The site on this LysR family transcriptional regulator substrate-binding protein poses a mixed chemical problem. Its short helices and loops set proline, leucine and alanine among arginines and glutamates, so a binder must cover nonpolar surface while accommodating both charges. All structures and outcomes here came from computational prediction, and no binding was measured.

Target sequence: MRFADEFLAVVPRRHPLAGRDRAGLAELVEAGVADPGGTCGPLLAEGFEAHGVEWRPAHVVRDVATVLAMADAGITAGVVPAIAAPRPAPPGVVLLPLDPPLHRTVYIRYRSGDDRAALLAEHLAAR

Starting nanobody: QVQLQESGGGLVQPGGSLRLSCAASGTTLGNRLTGWYRQAPGKERELVASIFKSGKTDYAESVEGRFTISRDNVKNTLYLQMNSLKPEDTAMYYCRDFRTNSWGQGTQVTVSS

Structure prediction before any mutation:
């Protein structure tokens, strides 16, 4: 099973972008942005550069949870996959769509006949 | 080695105006996101206004329409024009360079009758 997952900006509430409806790619890099690393890093670099924006993260970290914690503490903005974003967002941040949007393909692998895994995959794809 | 120096604060009556300046060295303000924050006694530092490299500006709702951020790239100076000042604008005002997370020492604005 595969589905598209959107990347979101995680923006501290006391940040210039916090009052916007969307986070511009160039403005996000200009303000300073945390890269969650892992498989997200190369995808973000490719996506930003495809839209003419050099990907220059101010921080490269090891996971989404670290990006969220840094943003919640007001240290930096970041980019995370929407599927990994908590609901509700931490109190110190807002989550904004990117402008233009960037997506990744998520693959869910499960054994044939595992109905619970199939239902989970459909739930994640519908988000 | 970004160095930021604020000036232009002072005591002013309600309804008055001030213009704050932030002189920068070690960077060119015209190519960076910069902004003004303020901190009143007993409160957290809050964003007042910011200006992106593109010239696009953002303002706190409490100051929109009264304050104007601008920069002079020849003088390498960031400005905050503050009009229709209110007692609740009383605070220490700081300029910030977001890329290096550099702050100035601040300039005090006091609005009092």
């Amino acid at each position: 099973m595969r589905f598209a997952d959107e990347f979101l900006a995680v923006v501290p509430r006391r940040h210039p972008l916090a009052g916007r409806d969307r986070a511009g790619l160039a403005e996000l890099v200009e303000a300073g942005v945390a890269d969650p690393g892992g498989t997200c890093g190369p995808l973000l670099a490719e996506g930003f550069e495809a839209h003419g924006v050099e990907w220059r993260p101010a921080h490269v970290v090891r996971d989404v949870a670290t990006v969220l914690a840094m943003a919640d503490a007001g240290i930096t903005a970041g980019v995370v996959p929407a599927i990994a974003a908590p609901r509700p967002a931490p109190p110190g941040v807002v989550l904004l769509p990117l402008d233009p949007p960037l997506h990744r393909t998520v693959y869910i692998r499960y054994r044939s006949g595992d109905d619970r895994a199939a239902l989970l995959a459909e739930h994640l794809a519908a988000r | 080695q970004v160095q930021l120096q604020e000036s232009g604060g002072g005591l002013v009556q309600p309804g008055g105006s001030l213009r704050l300046s932030c002189a920068a060295s070690g960077t060119t303000l015209g190519n960076r996101l910069t902004g003004w924050y303020r901190q009143a006694p007993g409160k957290e530092r809050e964003l007042v206004a910011s200006i992106f490299k593109s010239g696009k500006t953002d303002y706190a709702e409490s100051v929109e329409g009264r304050f104007t951020i601008s920069r002079d790239n020849v003088k390498n100076t960031l400005y905050l024009q503050m009009n229709s000042l209110k007692p609740e604008d009383t605070a220490m005002y700081y300029c910030r360079d977001f890329r290096t997370n550099s702050w100035g020492q601040g300039t005090q604005v006091t609005v009092s009758s």

Numbering runs sequentially along each chain rather than following an antibody scheme. Substituted residues always belong to the binder.

## Trial 1: positions 50, 52 and 56

Three CDR2 substitutions came together: glutamate in place of Ser50, tryptophan in place of Phe52 and arginine in place of Lys56. Ser50 had touched target Pro16, Phe52 had covered target Pro16, Leu17, Glu27 and Glu30, and Lys56 had lain against the like-charged target Arg20. Predicted affinity fell sharply. No reliable binding arrangement emerged, and no single substitution could be blamed.

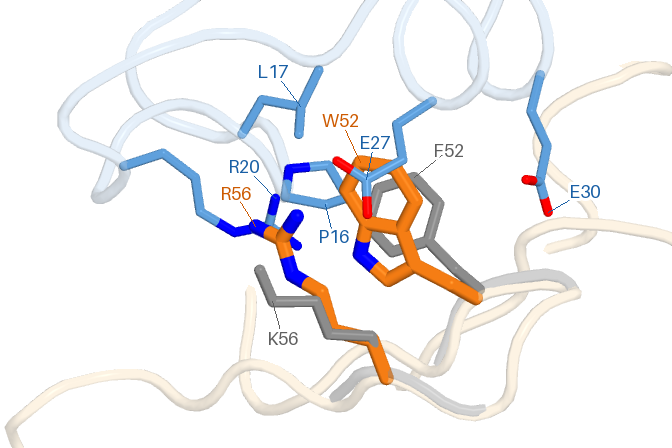
Tryptophan at 52 and arginine at 56, overlaid on the earlier pose near target Pro16, Arg20 and Glu30, with old side chains gray, new ones orange and target residues blue. The close-ups each come from a single predicted structure, whose polar contacts are dashed; only those that persist from model to model count as bonds in the text.

## Trial 2: position 99

Serine went in place of CDR3 Arg99, whose charge sat near target Arg56. Predicted binding was essentially unchanged, and the starting design stayed. Serine made no lasting contact, suggesting that the repulsion it removed had cost little.

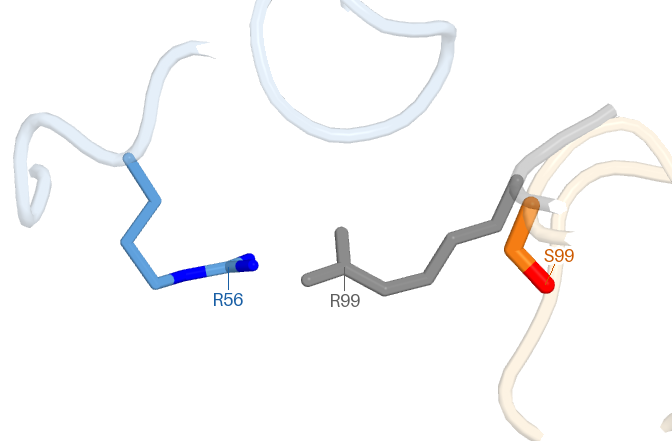
Serine in place of Arg99, with target Arg56.

## Trial 3: position 32

Tryptophan in place of CDR1 Arg32 replaced a residue that only grazed target Glu30. This was predicted to improve binding and was carried forward. The broad indole ring rested against Glu30, while binder Arg96 gained a hydrogen bond to the target Gly74 backbone. Binder Lys53 took up packing against Glu30 as binder Leu33 and Phe52 lost it, so the benefit may have come from a wider resettling.

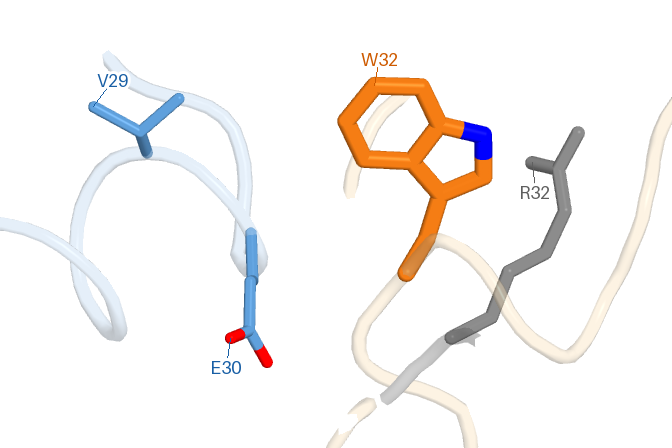
Tryptophan in place of Arg32, with target Val29 and Glu30.

## Trial 4: position 33

Phenylalanine was tried in place of Leu33, which touched target Pro16 and Ala31 and shared a backbone hydrogen bond with target Glu30. The calculation strongly disfavored it and could not place the binder reliably. A rigid ring probably did not fit the space that leucine filled.

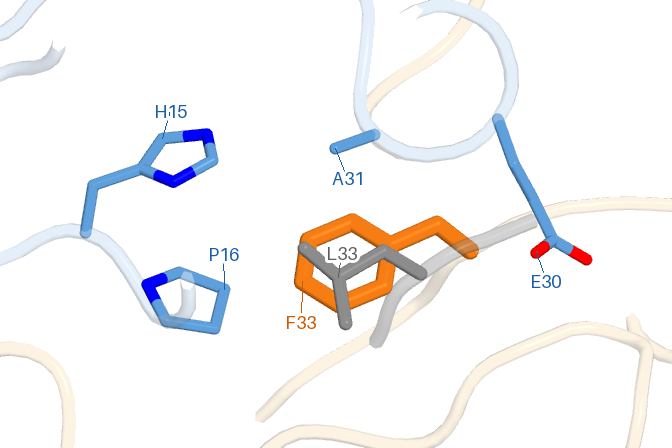
Phenylalanine in place of Leu33, with target Pro16, Glu30 and Ala31.

## Trial 5: position 98

Tyrosine in place of Phe98 added a hydroxyl to a ring lying against target His15, Pro16 and Ala31. The variant was predicted to bind far more weakly. Its contacts were the same and did not explain the loss, though burying an unpartnered hydroxyl is one possible cost.

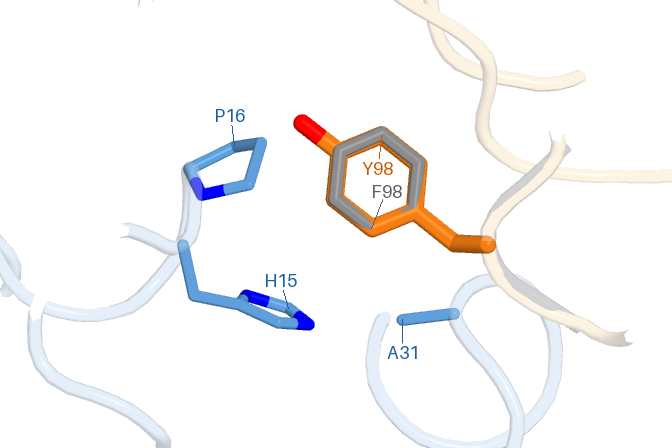
Tyrosine in place of Phe98, with target His15, Pro16 and Ala31.

## Trial 6: positions 33, 52 and 101

This trial combined tyrosine in place of Leu33, tryptophan in place of Phe52 and leucine in place of Asn101. On the target, Leu33 had met Pro16, Glu30 and Ala31; Phe52 had met Pro16, Leu17 and Glu27; and Asn101 had met Ile75. The set was predicted to be severely damaging, leaving no dependable model of the complex. Another ring at 33 was a plausible cause, but was not isolated.

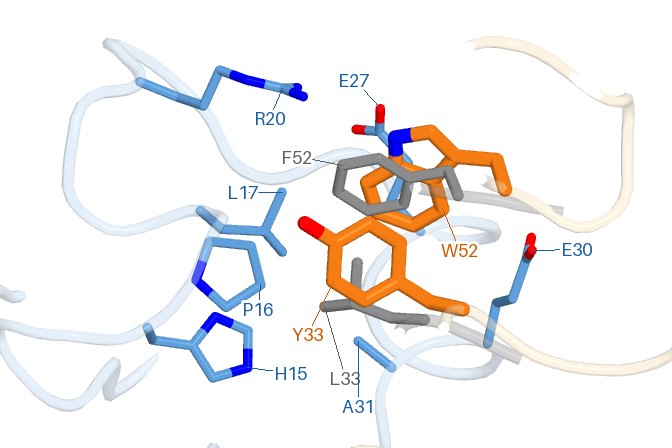
Tyrosine at 33 and tryptophan at 52, with target Pro16, Leu17, Glu27, Glu30 and Ala31.

## Trial 7: position 96

Asparagine went in place of Arg96, which hydrogen-bonded to the target Gly74 backbone. Predicted affinity dropped steeply. Asparagine held no steady contact, and binder Phe98 lost target His15 and Ala31. Arginine's long reach probably helped seat CDR3.

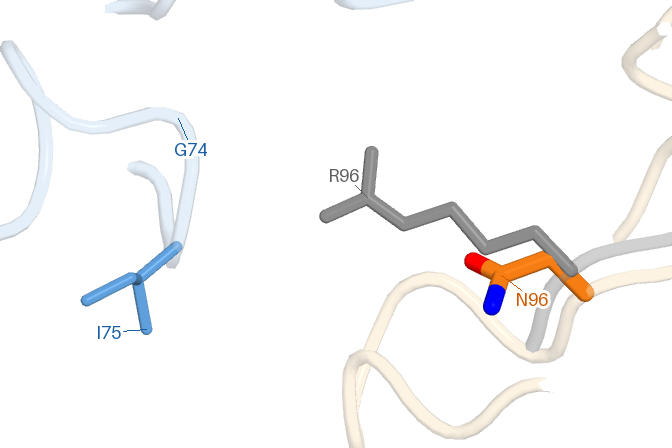
Asparagine in place of Arg96, with target Gly74 and Ile75.

## Trial 8: position 50

Aspartate in place of Ser50 put a charge where serine had touched target Pro16. This was predicted to impair binding greatly, and the binder's placement became uncertain. Proline offers a carboxylate no partner, and space may also have been tight, which would fit the glutamate variant of trial 1.

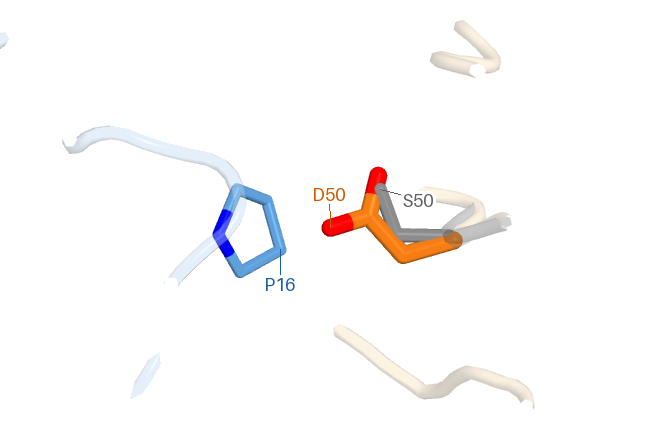
Aspartate in place of Ser50, overlaid on the earlier pose beside target Pro16.

## Trial 9: position 98

Valine in place of Phe98 shrank the side chain facing target His15, Pro16 and Ala31. It was heavily disfavored by the calculation. Valine no longer reached Ala31, and binder Arg96 and Asn101 lost target Gly74 and Ile75, respectively. Taken with tyrosine, this suggested a need for both bulk and a nonpolar tip.

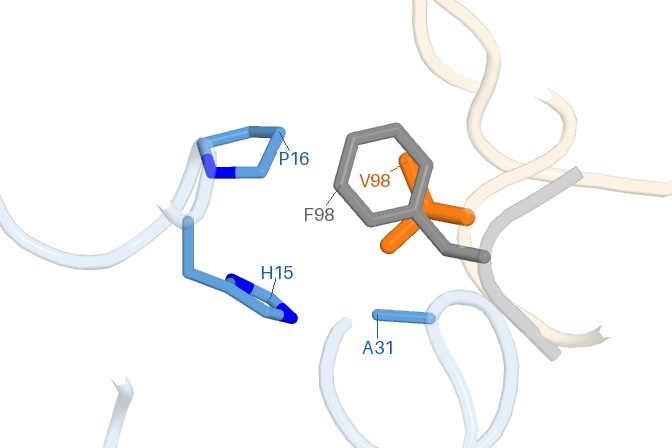
Valine in place of Phe98, with target His15, Pro16 and Ala31.

## Trial 10: position 52

Tryptophan in place of Phe52 was tested alone, where phenylalanine touched target Pro16, Leu17 and Glu27. The variant was predicted to bind more tightly and became the best design so far. The larger ring gave up Pro16 but reached target Glu30 and Ala31, and binder Arg99 gained a backbone hydrogen bond with Ala31. Broader coverage of that helix likely helped, implying that the losses in trials 1 and 6 involved the accompanying substitutions.

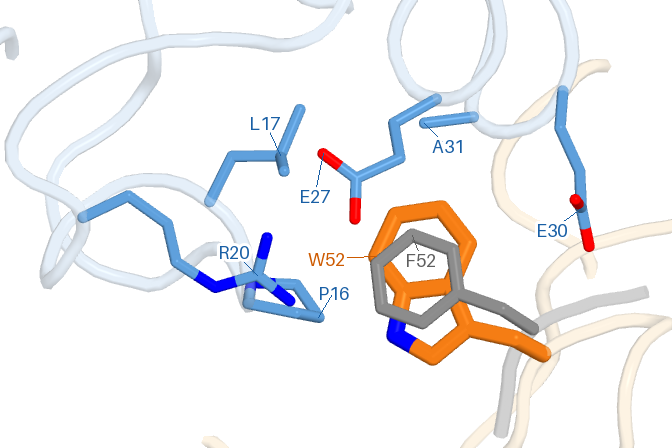
Tryptophan in place of Phe52, with target Leu17, Glu27, Glu30 and Ala31.

## Trial 11: positions 52, 53 and 99

The substitutions were phenylalanine in place of Trp52, arginine in place of Lys53 and alanine in place of Arg99. Trp52 had spanned target Leu17, Glu27, Glu30 and Ala31, and the Lys53 backbone had bonded to target Glu30. Arg99 had by now bonded to the backbone of target Ala31 and Arg56 and touched target Gly32 and Ala58.

Predicted affinity fell a long way. Phenylalanine lost Glu30 and Ala31, binder Arg53 brought positive charge near target Arg56, and alanine only brushed the target. Each could have contributed.

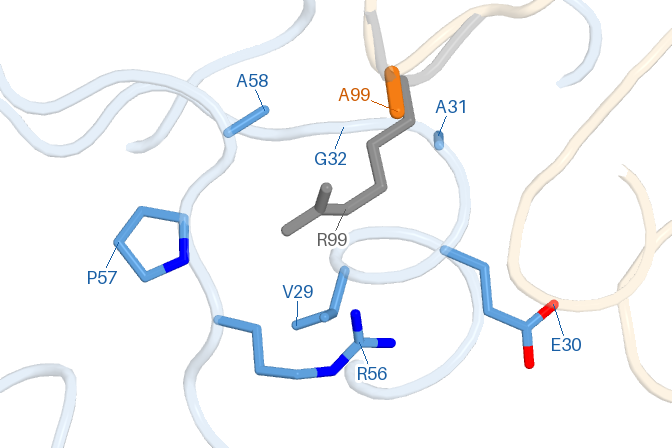
Alanine in place of Arg99, with target Ala31, Gly32, Arg56 and Ala58.

## Trial 12: positions 29, 32 and 57

Isoleucine went in place of Leu29, arginine in place of Trp32 and isoleucine in place of Thr57. Only Trp32 had steadily touched the target, at Glu30. The combination was predicted to be advantageous, and all three were carried forward. Neither isoleucine made lasting contact, the restored arginine only skimmed Glu30, and binder Leu33 regained packing against it. These contacts hardly explained the gain, but tryptophan at 32 was evidently dispensable in this setting.

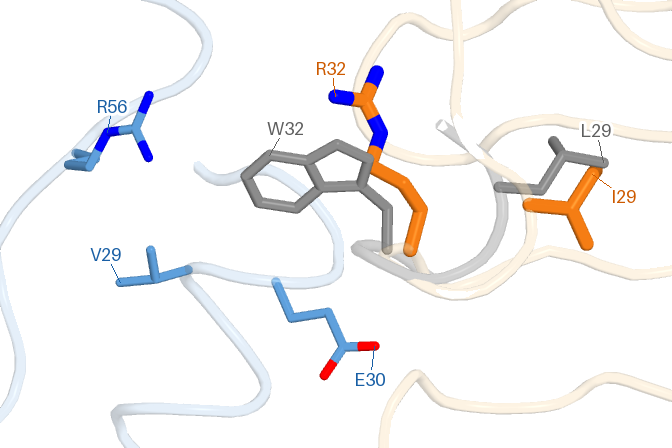
Arginine at 32 and isoleucine at 29, with target Val29, Glu30 and Arg56.

## Trial 13: position 101

Leucine in place of Asn101 replaced an amide resting against target Ile75. It was predicted to impair binding. Leucine met target His59 instead, while binder Arg96 and Arg99 lost hydrogen bonds to target Gly74 and Ala31, respectively. The nonpolar side chain may have shifted CDR3.

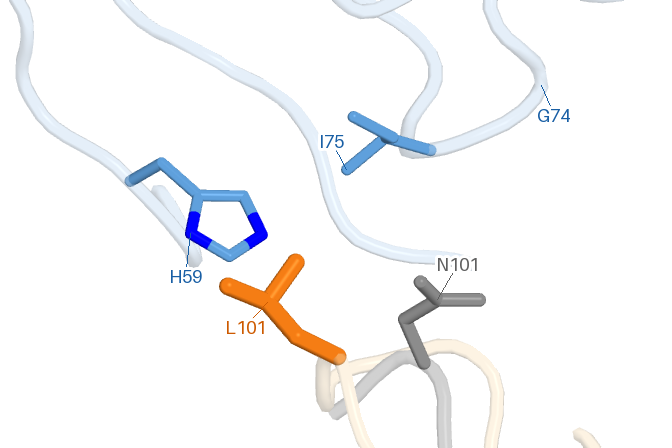
Leucine in place of Asn101, with target His59, Gly74 and Ile75.

## Trial 14: positions 50, 96 and 99

This variant had leucine in place of Ser50, tryptophan in place of Arg96 and tyrosine in place of Arg99. Ser50 had touched target Pro16, Arg96 had bonded to the backbone of target Gly74 and Ile75, and Arg99 to that of target Val29, Ala31 and Arg56. The calculation strongly disfavored the set and found no trustworthy arrangement. Crowding and lost hydrogen bonds were both plausible, but inseparable.

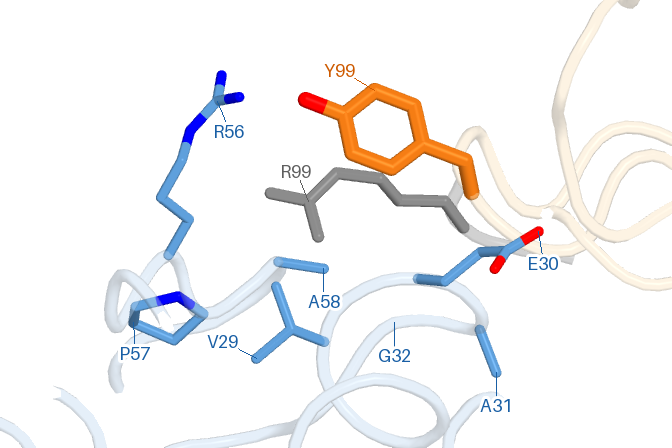
Tyrosine in place of Arg99, overlaid on the earlier pose near target Val29, Ala31 and Arg56.

## Trial 15: position 96

Aspartate in place of Arg96 reversed the charge facing the backbone of target Gly74 and Ile75. Much weaker binding was predicted. Aspartate made no stable contact, binder Leu47 lost target His15, and binder Phe98 lost His15 and Ala31. The similar loss with neutral asparagine pointed to a need for a long hydrogen-bond donor.

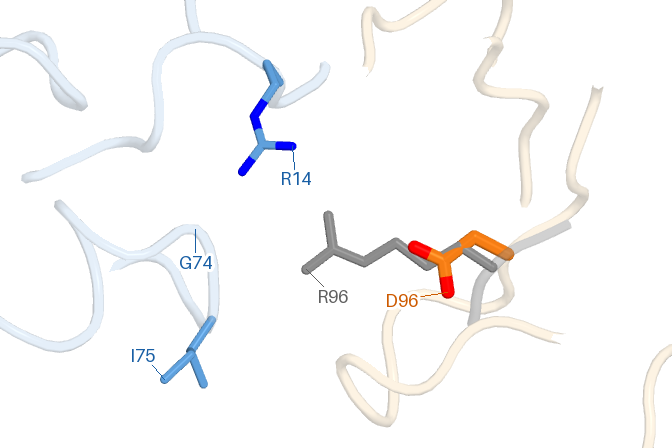
Aspartate in place of Arg96, with target Arg14, Gly74 and Ile75.

## Trial 16: position 56

Arginine went in place of binder Lys56, which lay near target Arg20. It was predicted to be tolerated, without clear gain, so lysine stayed. Arginine formed a salt bridge with target Glu27, perhaps offset by continued repulsion from Arg20.

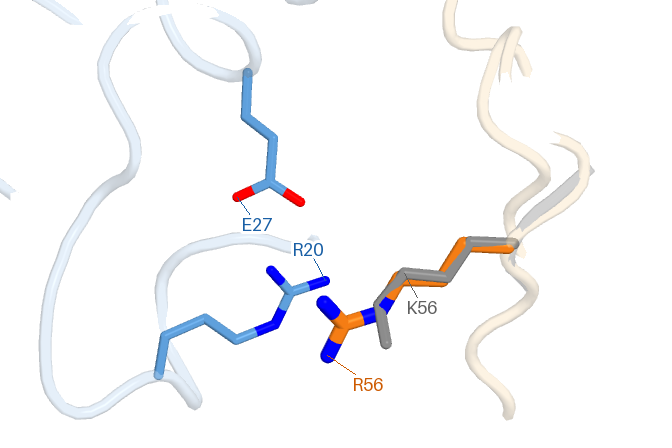
Arginine in place of Lys56, with target Arg20 and Glu27.

## What the target wants

The best design overall came from trial 12. It differed from the start by Ile29, Trp52 and Ile57, and was predicted to bind far more tightly, with a confidently modelled interface.

Final nanobody: QVQLQESGGGLVQPGGSLRLSCAASGTTIGNRLTGWYRQAPGKERELVASIWKSGKIDYAESVEGRFTISRDNVKNTLYLQMNSLKPEDTAMYYCRDFRTNSWGQGTQVTVSS

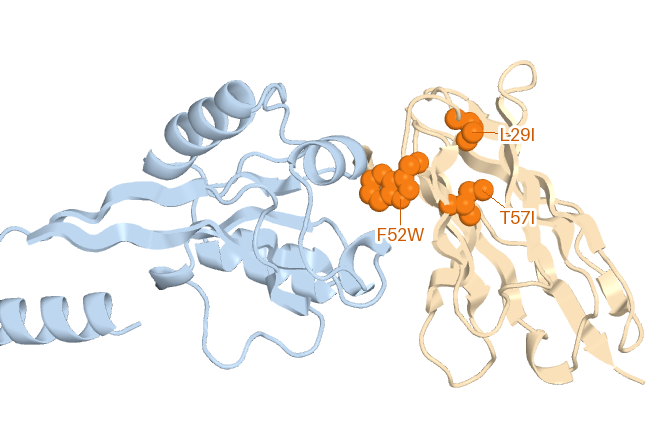
The final complex, with the target pale blue, the binder pale orange and side chains differing from the start as orange spheres.

The predictions favored a closely fitted cover over target His15, Pro16, Leu17 and Ala31: on the binder, aliphatic leucine at 33, small neutral serine at 50, broad tryptophan at 52 and nonpolar phenylalanine at 98. They also favored binder Arg96 reaching the backbone of target Gly74 and Ile75, supported by Asn101.

Binder Arg99 gained backbone partners, but its value in that setting was never isolated. Binder Tyr37 and Glu44 engaged target Arg14, and binder Asp58 paired with target Arg20, all untested. Binder positions 32 and 56 appeared more permissive.

The calculations argued against rings at binder position 33, acids at 50, a hydroxyl or lost bulk at 98, short side chains at 96 and leucine at 101.